Interviewer: How can a nanobody hold a surface where greasy side chains lie among charged ones, without burying a charge that has no partner? The target is a DUF6514 family protein from Eubacteriales, possibly a single domain of it.

Target: MQYLYRPNECQMTFQEAGARQVYGIDCYRRDRKDAPPVAQYRDVSIDRGEMDRLADRCNRGQLDPLQLEDVILDAIL

Starting nanobody: QVQLQESGGGLVQAGGSLRLSCAASGSISLINIWTWYRQAPGKQREWVATMYPLGTADYASSVEGRFTLSRDNAKNTVYLQMNSLKPEDTAVYYCNLLVNGKEYWGQGTQVTVSS

Predicted structure:
């Protein structure tokens, strides 16, 4: 397929009281995986498994990255 | 632009409950992060709890099991249910909203827990 979805991660720090790995989702063009993502949402969930499953759904469904925000919003509701 | 207003604070006896609210003005993206902080007199502001866009929440160990985040997306409002309150929970509670790469802060609401 033309696009590849993968979880991303970054660290949020809560005033030195705690550091937390937070996960989101990236979309890459398959022919340009070394380029920056064509769509990206950070800071979506602390559950890596949840983001892995979302990325898998996007890949299986051949999601157009223009629809990625709508997919995330549907998961919120 | 976006303004936050906390409410629901007050005086309660130890073992009691309060529910704090934080409402955002205007239309905001639902891909957002809500955080509660608190600050007791003479102490540094401390993190209490965070709610992420997909509904998972993370809590400071001092409040886990006693405090619960929830939200009403139609009202752009997050709630902090505080049960089994202790005198050490006494503080001004502040909400923080991270959306579109910007942080917004409320002015705080006082919670006082008497023994």
């Amino acid at each position: 397929m033309q696009y590849l979805y993968r979880p991303n991660e970054c660290q949020m720090t809560f005033q030195e009281a705690g550091a937390r790995q937070v996960y989101g989702i990236d979309c890459y063009r398959r022919d340009r995986k070394d380029a920056p993502p064509v769509a990206q949402y950070r800071d979506v969930s602390i559950d890596r498994g949840e983001m892995d499953r979302l990325a898998d759904r996007c890949n299986r469904g051949q999601l157009d990255p223009l629809q990625l925000e709508d997919v995330i919003l549907d998961a919120i509701l | 632009q976006v303004q936050l207003q906390e409410s629901g604070g007050g005086l309660v006896q130890a073992g009691g409950s309060l529910r704090l609210s934080c409402a955002a003005s205007g239309s905001i993206s639902l891909i957002n992060i809500w955080t509660w902080y608190r600050q007791a007199p003479g102490k540094q502001r401390e993190w209490v709890a965070t709610m992420y866009p997909l509904g998972t929440a993370d809590y400071a160990s001092s409040v886990e099991g006693r405090f619960t985040l929830s939200r009403d997306n139609a009202k752009n409002t997050v709630y902090l249910q505080m049960n089994s309150l202790k005198p050490e929970d006494t503080a001004v509670y502040y909400c923080n909203l991270l959306v579109n790469g910007k942080e917004y802060w409320g002015q705080g609401t006082q919670v006082t827990v008497s023994s």

Designer: Shape and polarity have to match together. Every structure and outcome here is computed, not measured. Numbering runs sequentially along each chain, without an antibody scheme.

Interviewer: Which way does tryptophan in place of the binder's Pro53 shift affinity?

Designer: Downward, by prediction. Neither version of this CDR2 loop gives a reliable docked structure, so contacts cannot explain why. The starting nanobody remains the parent sequence, the best so far.

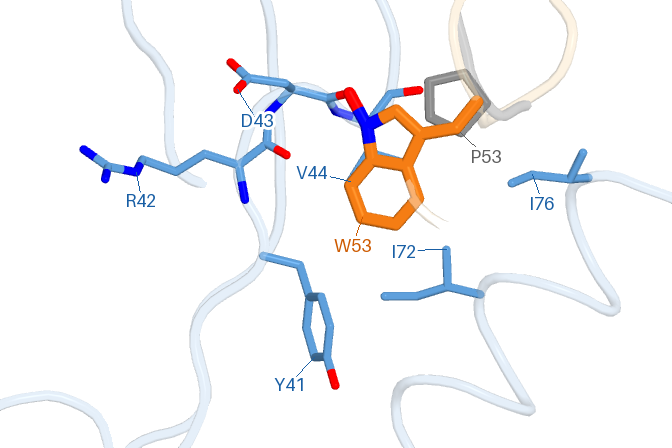
Tryptophan in place of Pro53, near target Arg42, Asp43 and Val44, with the old side chain gray, the new one orange and target residues blue. Only one of the repeated predictions is pictured each time, with dashes for its possible hydrogen bonds; some don't hold up in repeat predictions, and the text doesn't count them.

Interviewer: Does the binder gain or lose affinity with phenylalanine in place of Tyr52?

Designer: It is predicted to gain. A credible complex appears, with this CDR2 ring against the target's Met12, Val22 and Ile46. That nonpolar patch plausibly prefers a ring with no hydroxyl to bury. Phe52 is carried forward.

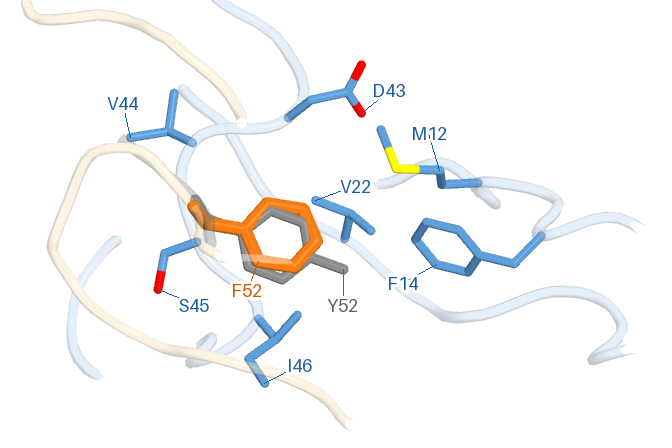
Phenylalanine in place of Tyr52, with target Met12, Val22 and Ile46.

Interviewer: Is it beneficial to combine tyrosine in place of Leu30, tryptophan in place of Leu54 and leucine in place of Asp58?

Designer: No, it is computed to be detrimental, and the docking becomes uncertain. In the parent sequence, CDR1's Leu30 touches target Ile76. In CDR2, Leu54 pairs backbones with target Val44 and nestles against Glu50, Ala75 and Ile76, while Asp58 forms a salt bridge with target Arg20. Crowding or the lost bridge could matter, but these replacements cannot be separated.

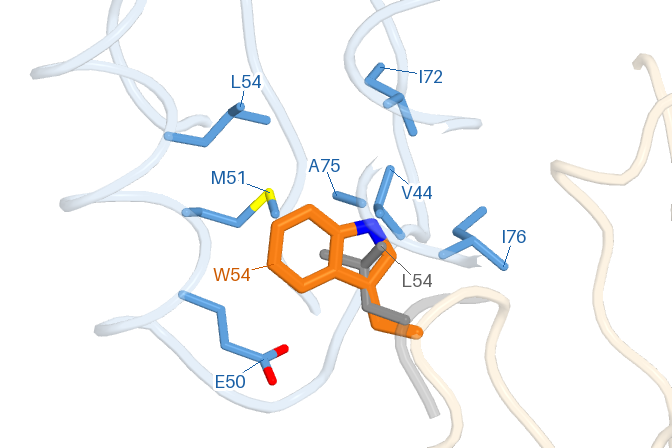
Tryptophan in place of Leu54, with target Val44, Glu50, Ala75 and Ile76.

Interviewer: Is binding impaired by tryptophan in place of Ile31?

Designer: Yes, severely, the prediction says. This CDR1 isoleucine sits among the target's Tyr41, Glu69, Ile72 and Leu73. With tryptophan, no dependable complex emerges, perhaps because its double ring cannot fit there.

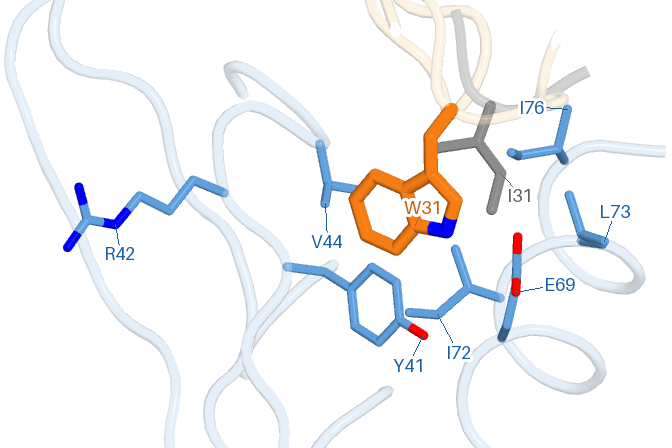
Tryptophan in place of Ile31, with target Tyr41, Glu69, Ile72 and Leu73.

Interviewer: Where does lysine in place of Ile31 send affinity?

Designer: Sharply downward, as modelled, again without a settled binding mode. Target Glu69 might seem a partner for lysine, but the other neighbours are largely hydrophobic, and stripping water from a charge there is probably too costly.

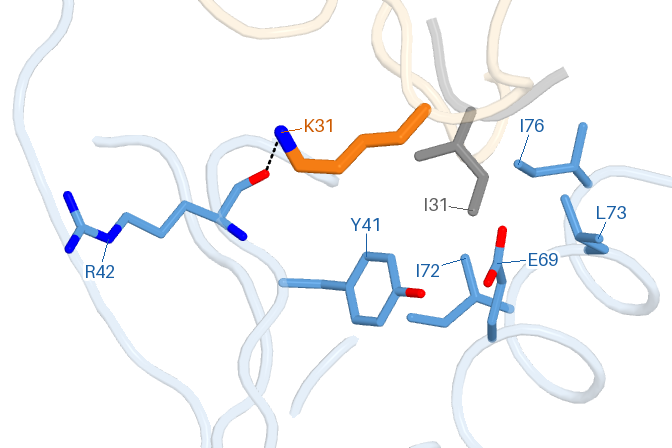
Lysine in place of Ile31, with target Tyr41, Glu69, Ile72 and Leu73.

Interviewer: Is affinity gained or lost with lysine in place of Thr56, glutamate in place of Asp58 and glutamine in place of Tyr59?

Designer: The computed result is a loss. Within CDR2, Thr56 hydrogen-bonds to target Ser45 and leans on Ile46, Asp58 pairs with target Arg20, and Tyr59 grazes that arginine. The variant cannot be placed with confidence, and no single replacement can be blamed.

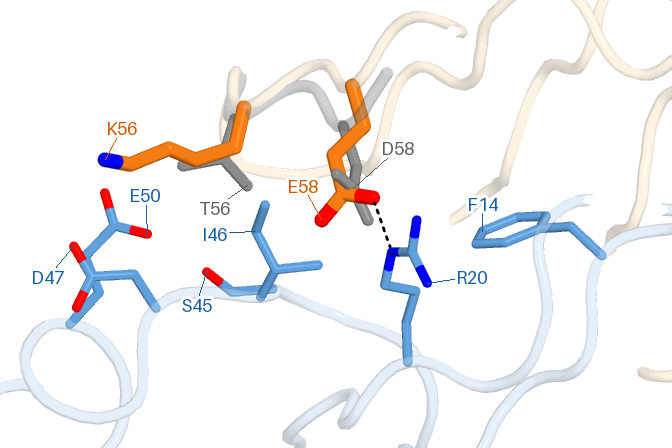
Lysine in place of Thr56 and glutamate in place of Asp58, with target Arg20, Ser45 and Ile46.

Interviewer: Does serine in place of Asp58 help engage the target?

Designer: Yes, it is expected to help. The salt bridge and packing with target Arg20 give way to a hydrogen bond. Charged groups pay heavily to shed water, so a small neutral partner may be the better bargain. Ser58 joins the parent sequence.

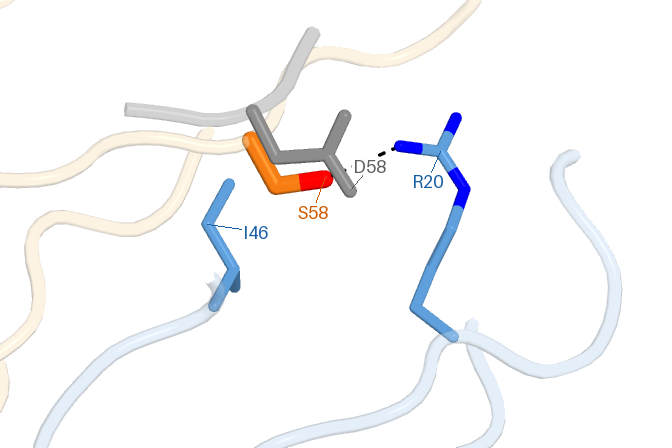
Serine in place of Asp58, with target Arg20 and Ile46.

Interviewer: Does glutamate in place of Pro53 impair binding?

Designer: Yes, predicted binding is badly impaired. Proline rests on target Val44, whereas glutamate leaves the docking unresolved. Repulsion from the target's neighbouring Asp43 is a reasonable guess.

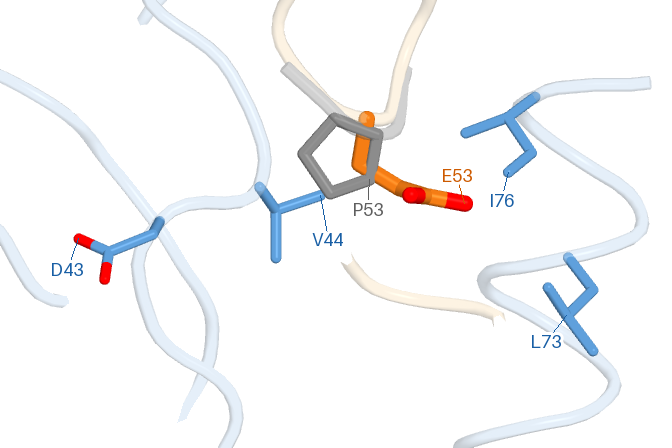
Glutamate in place of Pro53, with target Asp43 and Val44.

Interviewer: Predict how affinity moves with serine in place of Thr56.

Designer: Likely upward. Both residues hydrogen-bond to target Ser45 and the backbone of Ile46, and both lie against Ile46. The contacts therefore don't explain the benefit of removing a methyl group. Ser56 is kept.

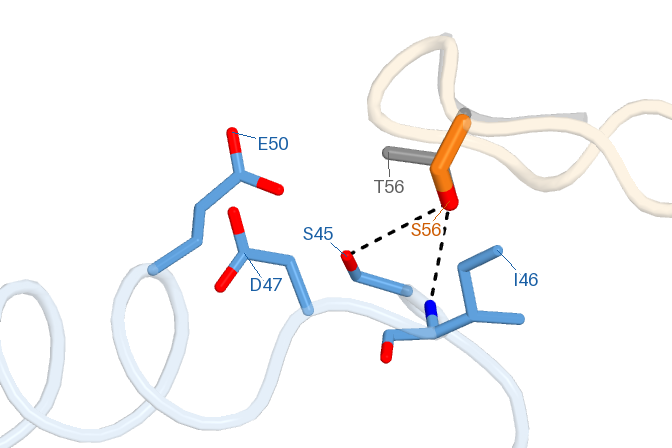
Serine in place of Thr56, with target Ser45 and Ile46.

Interviewer: Tell me whether leucine in place of Pro53 gains or loses affinity.

Designer: It loses a great deal, by prediction. Proline's contact with target Val44 is not succeeded by any trustworthy arrangement. A larger greasy side chain apparently cannot make up for giving up proline's compact, rigid ring.

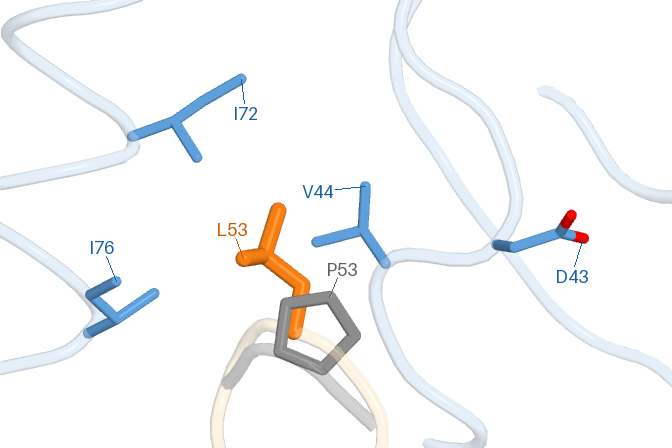
Leucine in place of Pro53, with target Asp43, Val44 and Ile76.

Interviewer: Can methionine in place of Leu30, phenylalanine in place of Leu54 and tyrosine in place of Ser56 be regarded as beneficial?

Designer: No, together they are modelled as strongly detrimental. Leu30 lies against target Ile76 and Leu77, Leu54 fits between the target's Val44 strand-edge region and its helices, and Ser56 bonds to target Ser45 and Ile46. The variant has no clear docking. Two new rings may crowd CDR2, though this round isolates neither.

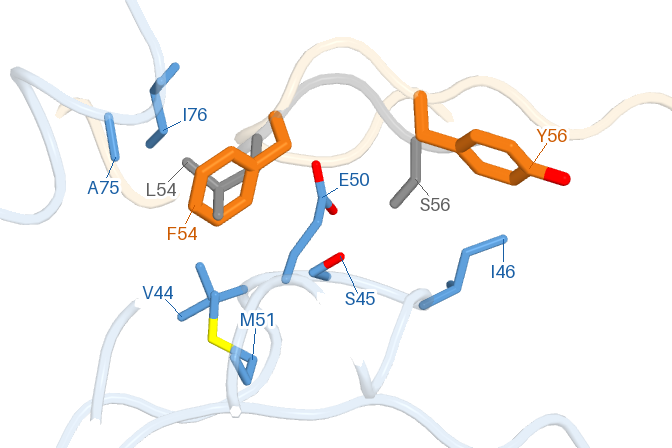
Phenylalanine in place of Leu54 and tyrosine in place of Ser56, with target Val44, Ser45, Ile46 and Ile76.

Interviewer: Does binding suffer with lysine in place of Pro53?

Designer: Not at all; it is predicted to improve. Where proline touches only target Val44, lysine also lies along Asp43 and hydrogen-bonds to the backbones of Arg42 and Val44. The binder's Ile33 picks up target Asp43, while its Leu54 lets go of Ser45.

Unlike proline, lysine has a backbone NH to donate, but so do tryptophan, glutamate and leucine. I infer that its slender, positive side chain matters, reaching the target's backbone beside an acidic residue. Lys53 is carried forward.

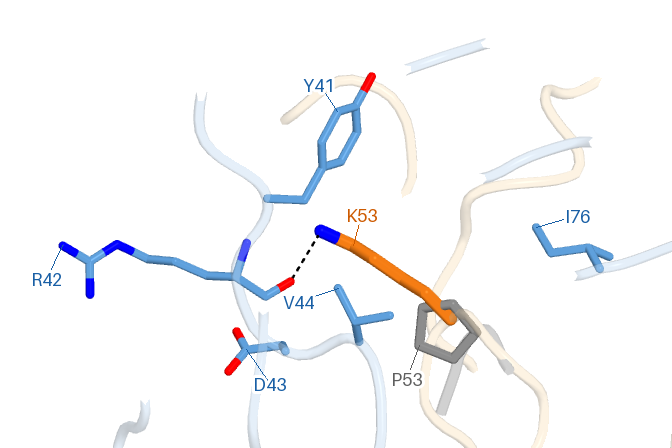
Lysine in place of Pro53, with target Arg42, Asp43 and Val44.

Interviewer: In which direction does tyrosine in place of Val99 move affinity?

Designer: Downward, according to the prediction. Neither residue at this CDR3 position keeps a lasting contact with the target, so the interface offers no explanation.

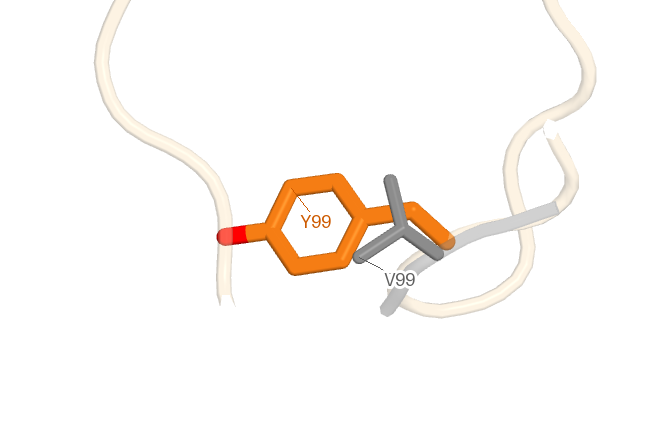
Tyrosine in place of Val99, with no target residue close enough to be drawn.

Interviewer: Is there a gain or a loss with proline in place of Lys53, threonine in place of Ser56 and valine in place of Lys102?

Designer: A large computed loss. Proline retains the touch on target Val44 but gives up lysine's hydrogen bonds. Threonine keeps serine's contacts with target Ile46, and position 102, in CDR3, stays clear of the target either way. The binder's Leu30 also loses target Ile76 and Leu77, and its Phe52 loses Asp43. Undoing two earlier gains probably contributes, but valine's share is unknown.

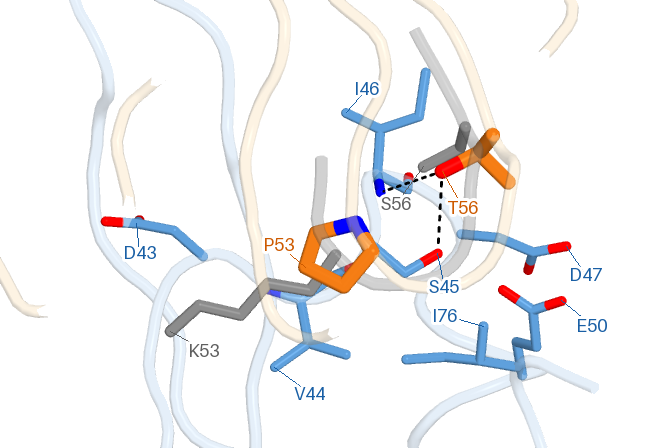
Proline in place of Lys53 and threonine in place of Ser56, with target Asp43, Val44 and Ile46.

Interviewer: Is valine in place of Ile31 beneficial?

Designer: No, it is expected to be detrimental. Valine still meets target Tyr41, Ile72 and Leu73, but no longer reaches Glu69. One carbon shorter, it seems to underfill a site where bulk and charge fare much worse.

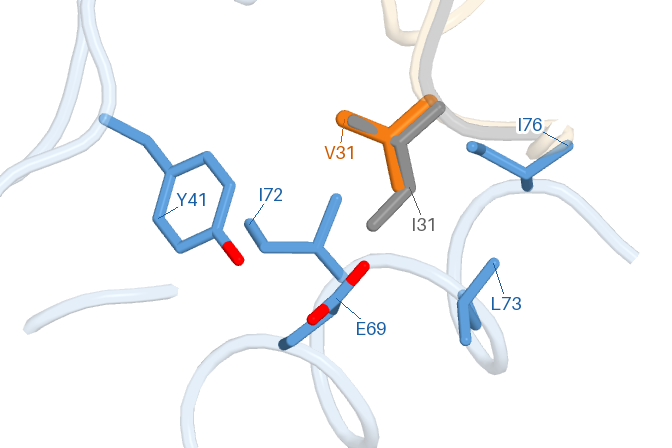
Valine in place of Ile31, with target Tyr41, Glu69, Ile72 and Leu73.

Interviewer: Is binding impaired by valine in place of Ile33, aspartate in place of Ser56 and proline in place of Tyr59?

Designer: No, predicted binding is enhanced, and all three are kept. Val33, in CDR1, only brushes target Asp43, which isoleucine contacts more fully. Asp56 keeps serine's contacts with target Ile46 and adds packing and a hydrogen bond with Ser45, a bond the parent sequence by now lacks. Pro59 preserves a backbone hydrogen bond to target Arg20.

Elsewhere, the binder's Trp47 gains target Glu16, although its Glu46 comes close to that like charge. Its Leu54 trades target Glu50 for Ser45, and its Leu30 leaves Ile76 and Leu77. Better bonding at 56 or a stiffer loop could help, but no replacement earns the credit alone.

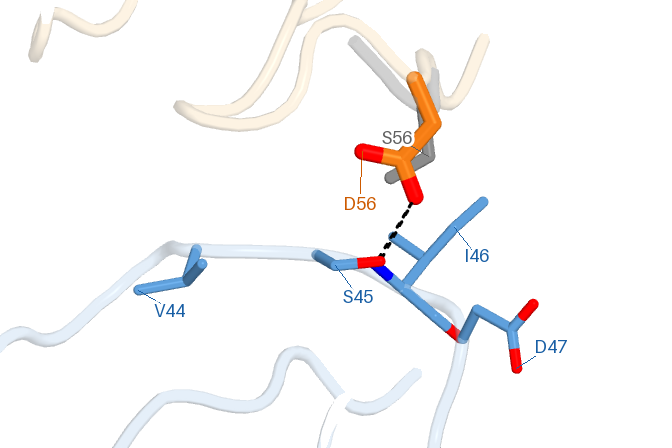
Aspartate in place of Ser56, with target Ser45 and Ile46.

Interviewer: Which design comes out best overall?

Designer: The one carrying Val33, Phe52, Lys53, Asp56, Ser58 and Pro59. It is predicted to bind far better than the start, with a confidently modelled interface.

Its sequence: QVQLQESGGGLVQAGGSLRLSCAASGSISLINVWTWYRQAPGKQREWVATMFKLGDASPASSVEGRFTLSRDNAKNTVYLQMNSLKPEDTAVYYCNLLVNGKEYWGQGTQVTVSS

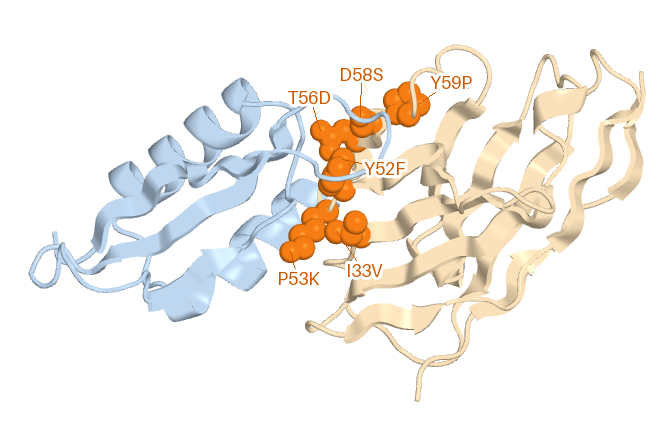
The whole final complex, target pale blue and binder pale orange, with side chains that differ from the start as orange spheres.

Interviewer: So what does this target want from a binder?

Designer: The predictions favor two hydrophobic anchors: isoleucine at binder position 31, among target Tyr41, Ile72 and Leu73, and phenylalanine at 52, against target Met12, Val22 and Ile46. The framework's Thr35, Tyr37 and Trp47 add cover around target Phe14, though none is varied here.

CDR2 supplies the hydrogen bonds. Lysine at 53 and the backbone of Leu54 engage the target's Arg42 to Val44 stretch. A short polar residue at 56, serine or aspartate, meets target Ser45 and Ile46, while serine at 58 and the backbone at 59 hold target Arg20.

The predictions argue against enlarging, shortening or charging Ile31, restoring the hydroxyl at 52, putting glutamate, leucine or tryptophan at 53, and putting tyrosine at 99. Large replacements at 54 and 56 also look unpromising, though they appear only in combinations.